Target, a leucine-rich repeat domain-containing protein from a Bacteroidaceae bacterium (possibly one domain of it): MKRNLLFTLMALLPIVANAYNAKIDGIYYNFSGENATVTSDGTNSYTGEVVIPESVIYNGGVYRVTSIGYRAFYGCSGLTSVTIPNSVTEIGDMVFNGCSSLTSVTIPESVTSISGSAFYGCI

Starting antibody Fv, with its heavy (H:) and light (L:) variable domains: VH: QVQLQQSGPELVRPGVSVKISCKGSGHISDRDLVHWVRQSHVKSLEWIGVIALGSDVTNYNQRFKGKATMTVDKSSSTAYLELARLTSEDSAIYYCSRYHKTDDTVEDYWGQGTTLTVSS VL: DIMLTQSPLSLPVSLGDQASISCRSSQGLEDSNGNTYLEWYLQKPGQSPKLLIYKVSNRYSGVPDRFSGSGSGTDFILKISRVEAEDLGVYYCFQLGIDTSTFGGGTKLEIK

Here is the predicted structure of the unmutated complex.
């Protein structure tokens, strides 16, 4: 697809915002099986320091946070720090795309899968 | 089979704190939850909060923040409810409930209750 | 907080009657996956509560099939097709919210 500015604004964004099941203590999650995936509300609302917990309680169940999903921190230019727990094994596509204020992030050894685009646009 | 044993009844003066225990036996999952619930003279059940046995993650009823503190001792599979600055309005039966949810089913067990009487 | 309002507060019955107990929530209880975590408990005199129904309509292990749960959105019903003496006590609905949970005020099922 060849983009110009106006065409890009009209055609570039998937209409589907990231779906989330819940926002808990400022963090958006999807739940599947016994696991949680960090996601977003589609509005780039993460700022400052974010500490991802190893587990969350949701609707009477305990869910282990095992992944950071597609575009979870996409375009979060005010995000300065993310703490990723050892429960996370996957970091998805474009997770940190556009996190221009994120100076460093420590990837725990538990992570076995990182999309090649995860850090696109970070400084 | 999971069994829950709560600590015995308490009679205390106002202004002190009390710590109620809830000890489980049998197979314990790190995904198990302990709910704390109280029941006053009006016989309404009030949810106090929930704590995960494996991770210490908690959610509190807002009405009990500052009043109740939930903790676990993972080595003994014992959950605790500490109640601070007691008044006569805290007189109630306090229950623990062990709750485990999967996609398809639930396991639910209740302790026998701990009667707390706060004297005048 | 989500409030749960039960009705009636007291439900007198004869043994063998059908009984229906209502629970209304102050807001919808369905999550984005279509699940509703609404439960029913029975507390007999001098006993701890016991789980009867989870996820609106699923009977807990050992619960007789004369108990059934139904509902969606904000309105939920527990039915007992033929009341037996062991069914007498106080019934509570309970919701497992996102992070906090709430009991209804209770409905006493008692002999007429």
């Amino acid at each position: 697809m060849k983009r110009n500015l106006l065409f890009t604004l009209m055609a570039l964004l998937p209409i589907v915002a990231n779906a989330y099941n819940a926002k808990i203590d400022g963090i958006y999650y999807n739940f599947s099986g016994e696991n949680a995936t960090v996601t977003s509300d589609g509005t780039n609302s993460y700022t400052g320091e974010v500490v991802i917990p190893e587990s969350v309680i949701y609707n009477g169940g305990v869910y282990r946070v095992t992944s950071i999903g597609y575009r979870a921190f996409y375009g979060c230019s005010g995000l300065t720090s993310v703490t990723i727990p050892n429960s996370v094994t996957e970091i998805g596509d474009m997770v940190f795309n556009g996190c221009s204020s994120l100076t460093s992030v420590t990837i725990p050894e538990s992570v076995t899968s990182i999309s090649g685009s995860a850090f696109y646009g970070c400084i | 089979q999971v069994q829950l044993q709560q600590s015995g009844p308490e009679l205390v003066r106002p202004g002190v704190s009390v710590k109620i225990s809830c000890k489980g036996s049998g197979h314990i999952s790190d995904r198990d939850l302990v709910h704390w619930v109280r029941q006053s003279h009006v016989k309404s059940l009030e949810w106090i909060g929930v704590i995960a046995l494996g991770s210490d993650v908690t959610n509190y009823n807002q009405r009990f923040k500052g009043k109740a503190t939930m903790t676990v001792d993972k080595s003994s599979s014992t959950a605790y409810l500490e109640l601070a600055r007691l008044t006569s309005e805290d007189s109630a039966i306090y229950y623990c409930s062990r709750y485990h949810k999967t996609d398809d089913t639930v396991e639910d067990y209740w302790g026998q209750g701990t009667t707390l009487t706060v004297s005048s | 907080d989500i409030m749960l309002t039960q009705s009636p507060l007291s439900l007198p019955v004869s043994l063998g009657d059908q009984a229906s107990i209502s629970c209304r929530s102050s807001q919808g209880l369905e999550d984005s996956n279509g699940n509703t975590y609404l439960e029913w408990y029975l507390q007999k005199p001098g006993q701890s509560p016991k789980l009867l129904i989870y996820k609106v309509s699923n009977r807990y292990s050992g619960v007789p099939d004369r108990f059934s749960g139904s509902g969606s959105g904000t309105d939920f019903i527990l039915k007992i097709s033929r009341v037996e003496a062991e069914d007498l006590g106080v019934y509570y609905c309970f919701q497992l919210g996102i992070d906090t949970s709430t009991f209804g005020g209770g409905t006493k099922l008692e002999i007429k």

Residues with a prefix belong to the antibody, and those without one belong to the target. Numbering runs sequentially along each chain. How well a variant is said to bind is judged from interfaces in predicted structures, not from measurements.

The site combines strand residues such as Asn21, Ile24, Ile57, Val62 and Arg64 with a loop around Asn59 and Gly60, and Glu34 sits in a loop nearby. In the starting model, H:Arg31 forms a salt bridge with Glu34, while H:Leu33, H:Val50 and H:Val57 cover Ile57. H:Tyr99 and H:Lys101 reach the Asn59-Gly60 loop from the heavy side. L:Asp31, L:Tyr37, L:Leu96 and L:Gly97 meet Asn59 from the light side, L:Ser32 hydrogen-bonds to Asn21, and L:Ile98 rests against Tyr58. This design is the first template.

## Variant 1: L:Tyr37 to Ile

The edit is in CDR-L1, where L:Tyr37 lies against Asn59. Isoleucine removes the aromatic ring and the hydroxyl but keeps a sizeable greasy side chain.

The modelled interaction is essentially unchanged, and the template stays as it was. L:Ile37 still contacts Asn59, which suggests that this contact does not depend on an aromatic ring.

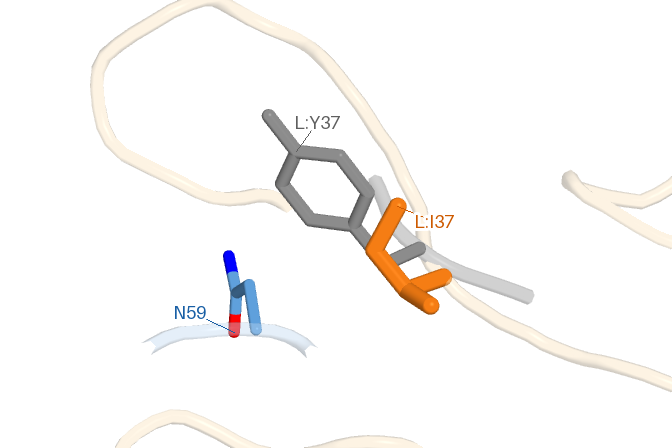
Close-up of L:Tyr37 to Ile beside Asn59, with the old side chain in gray, the new one in orange and the target in blue. The close-ups each come from a single predicted structure, whose polar contacts are dashed; a bond that most other predictions lack is treated as absent in the text.

## Variant 2: H:Ser55 to Glu with L:Leu96 to Val

Two edits arrive together. H:Ser55, in CDR-H2, only grazes the target's own Ser55. L:Leu96, in CDR-L3, covers Asn59 and Gly60.

The pair is expected to reduce affinity, so neither edit is kept. The model offers no dependable placement for either new side chain. Valine is smaller than leucine and may cover the loop less well, while glutamate brings a charge to a marginal contact; the two effects cannot be separated here.

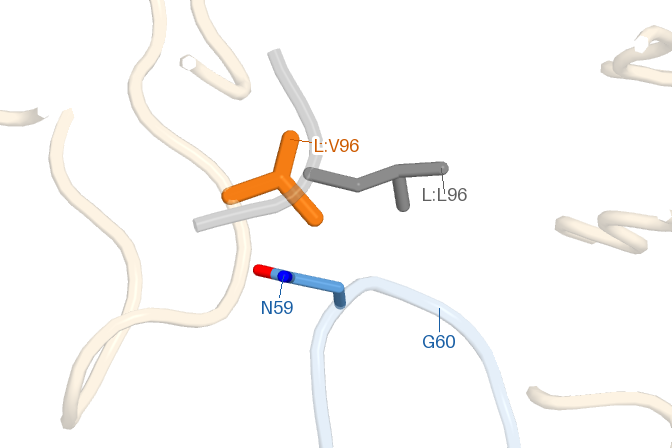
Close-up of L:Leu96 to Val near Asn59 and Gly60.

## Variant 3: H:Tyr99 to Leu

H:Tyr99 sits in CDR-H3 and lies against Gly60. The edit swaps a broad aromatic side chain for a smaller, branched aliphatic one.

The modelled interaction gets weaker, and H:Tyr99 remains in the template. No contacts can be read with confidence for leucine. A likely reason is that leucine offers less surface to a glycine that has no side chain of its own.

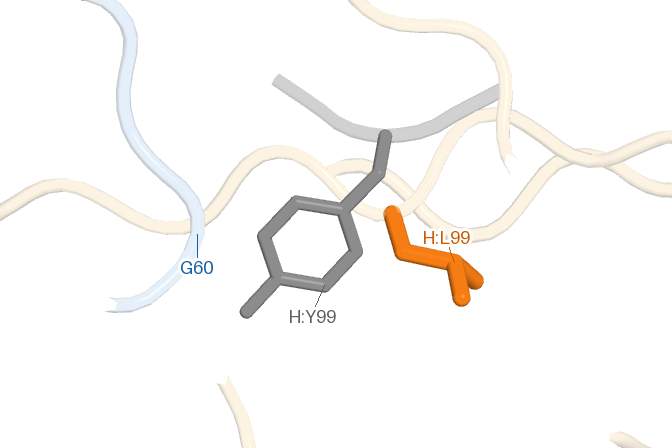
Close-up of H:Tyr99 to Leu near Gly60, with the variant laid onto the earlier design's pose.

## Variant 4: H:Ser55 to Asn with H:Thr58 to Ile

Both edits are in CDR-H2, at the margin of the interface. H:Ser55 brushes Ser55 of the target, and H:Thr58 makes only a light contact with Ile57. Asparagine is a larger polar residue than serine; isoleucine trades threonine's hydroxyl for more hydrophobic bulk.

Affinity is expected to drop, and the template is retained. The new side chains cannot be placed reliably. Added bulk at the edge may disturb better contacts nearby, but the contacts do not show which edit matters.

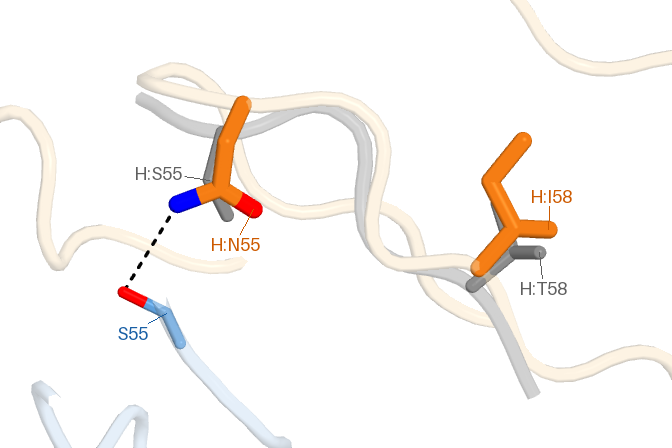
Close-up of H:Ser55 to Asn and H:Thr58 to Ile, with Ser55 of the target drawn.

## Variant 5: L:Tyr37 to Thr

This edit returns to L:Tyr37 and its contact with Asn59. Threonine is much smaller than tyrosine, but it keeps a hydroxyl.

Again the prediction hardly moves, so the template is not replaced. L:Thr37 still touches Asn59. Taken with the isoleucine variant, this suggests that the position tolerates changes in both size and polarity.

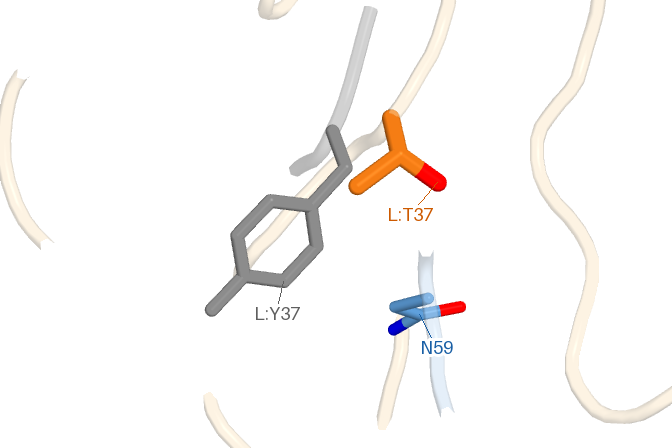
Close-up of L:Tyr37 to Thr beside Asn59.

## Variant 6: L:Asp31 to Arg with L:Gly97 to Gln

L:Asp31, in CDR-L1, hydrogen-bonds to Tyr58 and Asn59. L:Gly97, in CDR-L3, pairs with Asn59 backbone to backbone. The first edit reverses a charge, and the second adds a long side chain where there was none.

Together they weaken the modelled interaction, and both are dropped. Neither new residue has a trustworthy pose. Losing the aspartate's acidic group and crowding the glycine are both plausible causes, but the pairing leaves their shares unknown.

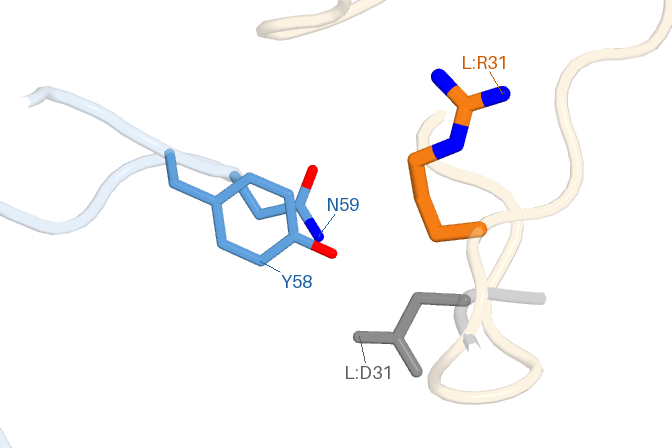
Close-up of L:Asp31 to Arg near Tyr58 and Asn59.

## Variant 7: H:Arg31 to Val

In CDR-H1, H:Arg31 packs against Glu34, forms a salt bridge with it, and hydrogen-bonds to the backbone of Val62. Valine is short, uncharged and unable to form side-chain hydrogen bonds.

The edit is expected to reduce affinity, so the arginine stays. Valine's contacts are not resolved with confidence, but it cannot replace either the charge pairing or the hydrogen bond, which probably explains the loss.

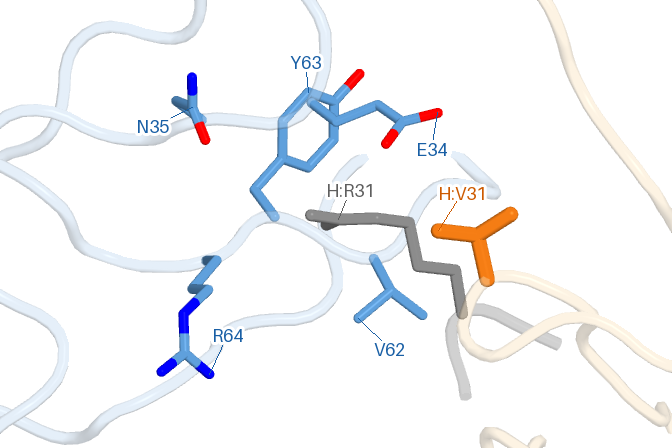
Close-up of H:Arg31 to Val among Glu34, Asn35, Val62, Tyr63 and Arg64.

## Variant 8: L:Asp31 to Lys with L:Leu96 to Glu

L:Asp31 again starts with its hydrogen bonds to Tyr58 and Asn59, and L:Leu96 with its packing on Asn59 and Gly60. One edit turns an acid into a base; the other turns a hydrophobic residue into an acid.

A weaker interaction is predicted, and the template stands. No reliable contacts emerge for either replacement. Glutamate is poorly suited to leucine's packing role, and lysine lacks aspartate's acidic group, though the result belongs to the pair.

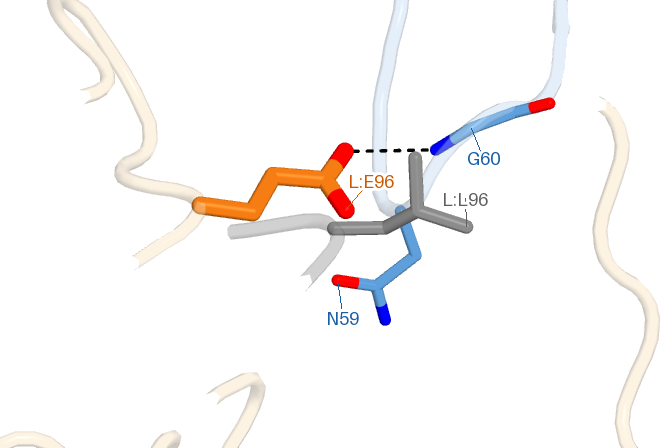
Close-up of L:Leu96 to Glu near Asn59 and Gly60.

## Variant 9: H:Leu33 to Pro with H:Thr58 to Ile

H:Leu33 is a CDR-H1 residue packed on Ile57, Gly60 and Val62. H:Thr58 touches Ile57 lightly. Here proline replaces the leucine, and isoleucine again replaces the threonine.

The modelled interaction becomes much weaker, and neither edit is carried forward. The poses of both new side chains are uncertain. Proline restricts the backbone and may disturb the loop, but this variant does not isolate its effect.

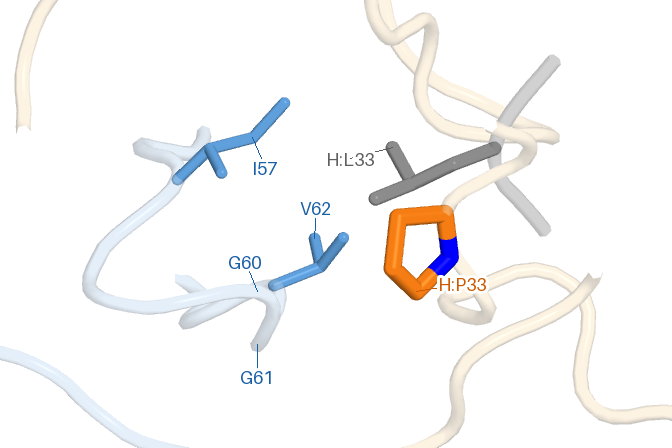
Close-up of H:Leu33 to Pro near Ile57, Gly60, Gly61 and Val62.

## Variant 10: H:Lys101 to Arg

H:Lys101, in CDR-H3, hydrogen-bonds to the backbone of Asn59 and to Tyr63, and it packs on Gly60. Arginine keeps the positive charge on a larger, flatter group with more hydrogen-bonding capacity.

This edit is expected to enhance affinity greatly, and H:Arg101 enters the template. It keeps the bonds to Asn59 and Tyr63, adds one to the backbone of Tyr58, and extends its packing to Gly61. The richer hydrogen bonding is the likely reason, since this is the only edit.

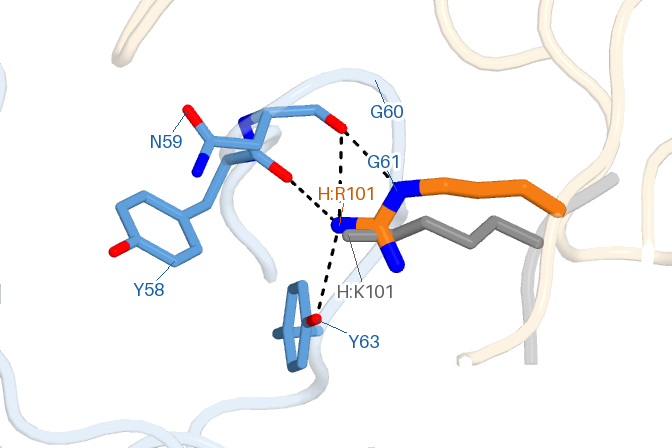
Close-up of H:Lys101 to Arg among Tyr58, Asn59, Gly60, Gly61 and Tyr63.

## Variant 11: H:Leu33 to Ala with H:Arg101 to Gly

One edit trims H:Leu33, which packs on Ile57, Gly60 and Val62. The other removes the whole side chain of H:Arg101, with its hydrogen bonds to Tyr58, Asn59 and Tyr63.

The modelled interaction weakens, so H:Leu33 and H:Arg101 both remain. H:Ala33 only skims Gly60 and Val62, and H:Gly101 merely nears Glu34. H:Arg31 gains contacts with Asn35 and Arg64, but the backbone pairing of L:Gly97 with Asn59 disappears. Glycine cannot supply arginine's side-chain bonds, a probable contributor within this pair.

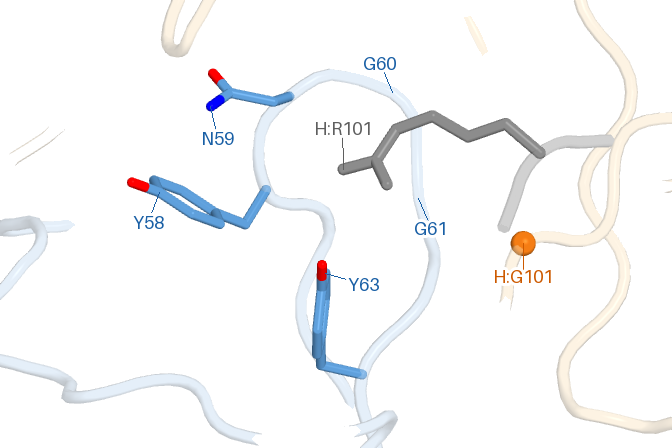
Close-up of H:Arg101 to Gly among Tyr58, Asn59, Gly60, Gly61 and Tyr63.

## Variant 12: H:Leu33 to Ile with L:Asn33 to Gln

H:Leu33 packs on Ile57, Gly60 and Val62; isoleucine is a hydrophobic residue of similar size but different shape. L:Asn33, in CDR-L1, barely reaches Asn21 and Phe31, and glutamine is longer with the same amide group.

The pair is predicted to bind more strongly, and both edits join the template. H:Ile33 keeps Ile57 and Gly60 but gives up Val62. L:Gln33 packs on Asn21 and hydrogen-bonds to the backbone of Phe31, while H:Ala52 now packs on Ile57. Glutamine's extra reach may help, though its share is not isolated.

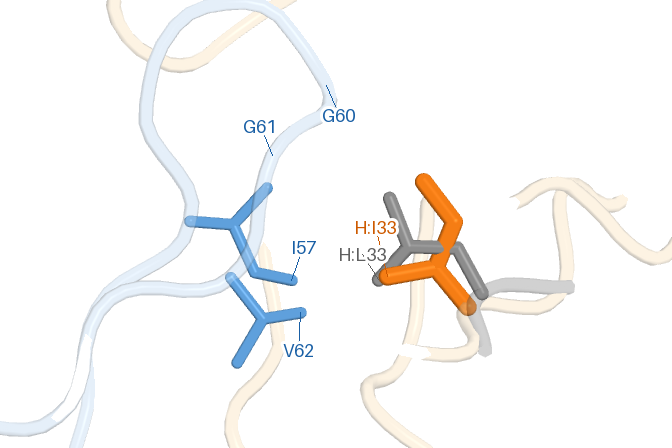
Close-up of H:Leu33 to Ile near Ile57, Gly60, Gly61 and Val62.

## Variant 13: H:Arg101 to Glu

H:Arg101 now packs on Asn59, Gly60 and Gly61 and hydrogen-bonds to Tyr63 and to the backbone of Tyr58 and Asn59. The edit puts a shorter, negatively charged side chain in its place.

A large loss of affinity is expected, and the arginine is retained. Glutamate has no dependable pose in the model. With the opposite charge and less reach, it is probably unable to reproduce arginine's bonding.

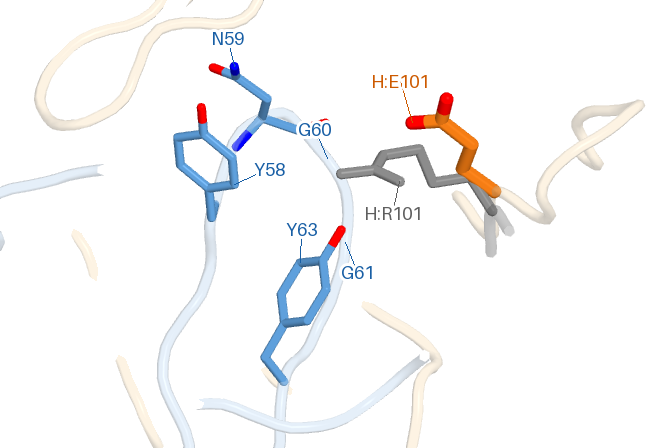
Close-up of H:Arg101 to Glu among Tyr58, Asn59, Gly60, Gly61 and Tyr63.

## Variant 14: H:Ile33 to Ala with L:Asp99 to Val

H:Ile33 packs on Ile57 and Gly60, and alanine cuts it back. L:Asp99, in CDR-L3, has no steady contact with the target; valine replaces its charge with a small hydrophobic group.

The modelled interaction gets stronger, and the template takes both edits. H:Ala33 only lightly meets Val62, but L:Val99 packs on Ile24. H:Ala52 adds Val62 to its packing, and H:His100 hydrogen-bonds to Glu34. In exchange, H:Arg31 loses its salt bridge with Glu34 while gaining a hydrogen bond to Asn35. The new hydrophobic contact at Ile24 is a plausible benefit, not a proven one.

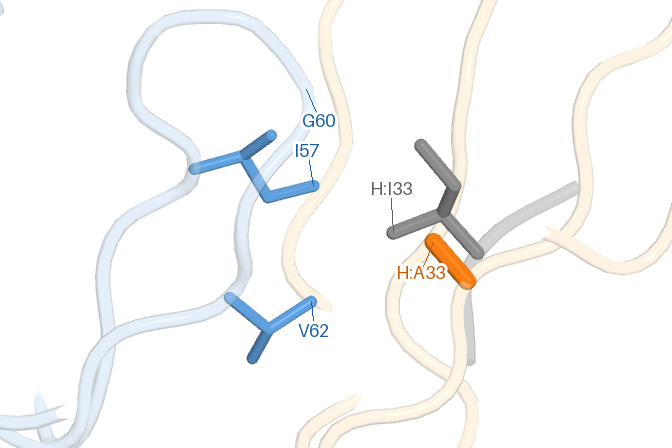
Close-up of H:Ile33 to Ala near Ile57, Gly60 and Val62.

## Variant 15: H:Val50 to Ile with H:Ala52 to Met

These CDR-H2 neighbours both face the hydrophobic patch: H:Val50 packs on Ile57, and H:Ala52 on Ile57 and Val62. Each edit keeps the hydrophobic character but enlarges the side chain.

The interaction is modelled as far weaker, and the smaller residues stay. Neither replacement is placed with confidence. Since polarity hardly changes, excess bulk is the likelier problem, but the blame cannot be divided between them.

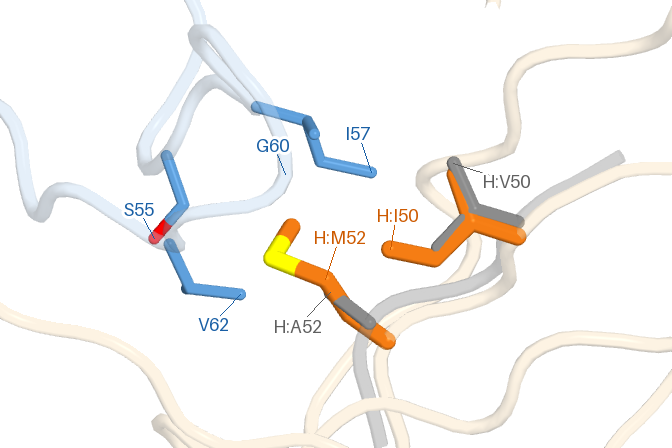
Close-up of H:Val50 to Ile and H:Ala52 to Met near Ser55, Ile57, Gly60 and Val62.

## Variant 16: L:Asp31 to Leu with L:Ser32 to Asn

In the current template, L:Asp31 hydrogen-bonds to Tyr58, and L:Ser32 packs on Asn21 and hydrogen-bonds to its backbone. Leucine removes the acid at the first position; asparagine enlarges the polar side chain at the second.

The pair is expected to reduce affinity, and the template is left alone. L:Leu31 only brushes Tyr58, L:Asn32 has no lasting contact, and L:Gln33 loses its packing on Asn21. H:Arg31 regains its salt bridge with Glu34, but this does not offset the predicted loss. The missing polar contacts probably contribute.

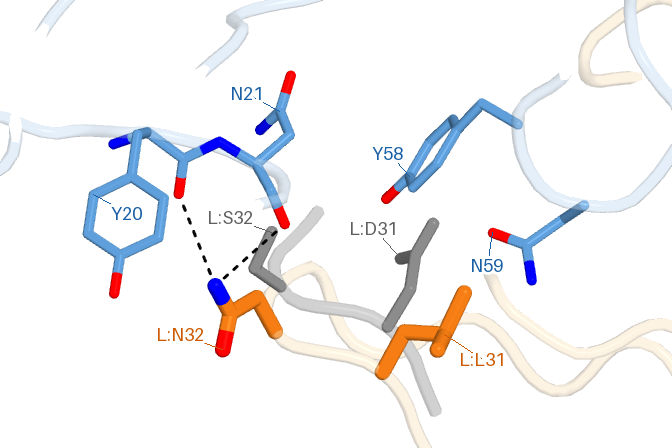
Close-up of L:Asp31 to Leu and L:Ser32 to Asn near Tyr20, Asn21, Tyr58 and Asn59.

## The best design

The overall best is the template left after variant 14. It carries H:Leu33 to Ala, H:Lys101 to Arg, L:Asn33 to Gln and L:Asp99 to Val, and is predicted to bind much more strongly than the start.

Final antibody Fv: VH: QVQLQQSGPELVRPGVSVKISCKGSGHISDRDAVHWVRQSHVKSLEWIGVIALGSDVTNYNQRFKGKATMTVDKSSSTAYLELARLTSEDSAIYYCSRYHRTDDTVEDYWGQGTTLTVSS VL: DIMLTQSPLSLPVSLGDQASISCRSSQGLEDSQGNTYLEWYLQKPGQSPKLLIYKVSNRYSGVPDRFSGSGSGTDFILKISRVEAEDLGVYYCFQLGIVTSTFGGGTKLEIK

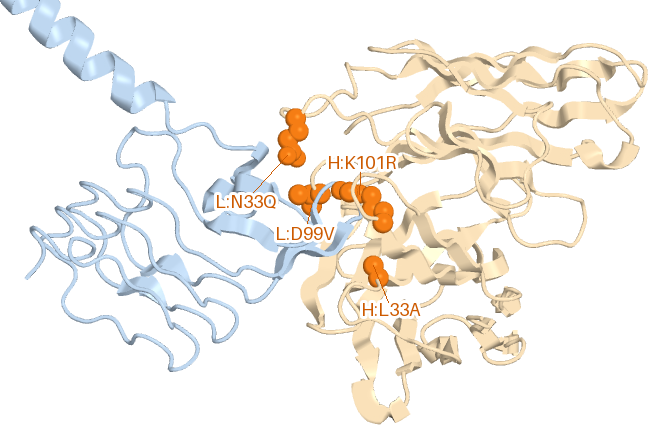
The whole final complex, with the target in pale blue, the binder in pale orange and the side chains that differ from the start as orange spheres.

## What this target wants from a binder

The predictions favor an arginine at H:101 above all. It reaches the Tyr58-Asn59 backbone and Tyr63; lysine does so less fully, glutamate fares much worse, and glycine also loses ground, though alongside another edit. H:Arg31 suits the Glu34 side of the site, where valine is a poor substitute. H:Tyr99 is favored over leucine against Gly60.

Around Ile57 and Val62, compact hydrophobic residues at H:50 and H:52 look best, and enlarging both together is costly. H:33 is less clear: isoleucine and alanine each appear in improved pairs, alanine also in a weakened one, and proline in a much weakened one. The edits at H:55 and H:58 bring no predicted gain in any pairing.

On the light chain, the predictions favor keeping the acid at L:31, the small polar serine at L:32, leucine at L:96 and glycine at L:97, although every test of these came in a pair. Glutamine at L:33 and valine at L:99 accompany gains and make fitting contacts with Asn21, Phe31 and Ile24, but neither is proven alone. L:37 is permissive, since tyrosine, isoleucine and threonine all touch Asn59 with similar predicted results.

The main things to avoid are a negative charge at H:101, lost polar contacts around Tyr58 and Asn59, and extra bulk against the Ile57-Val62 patch.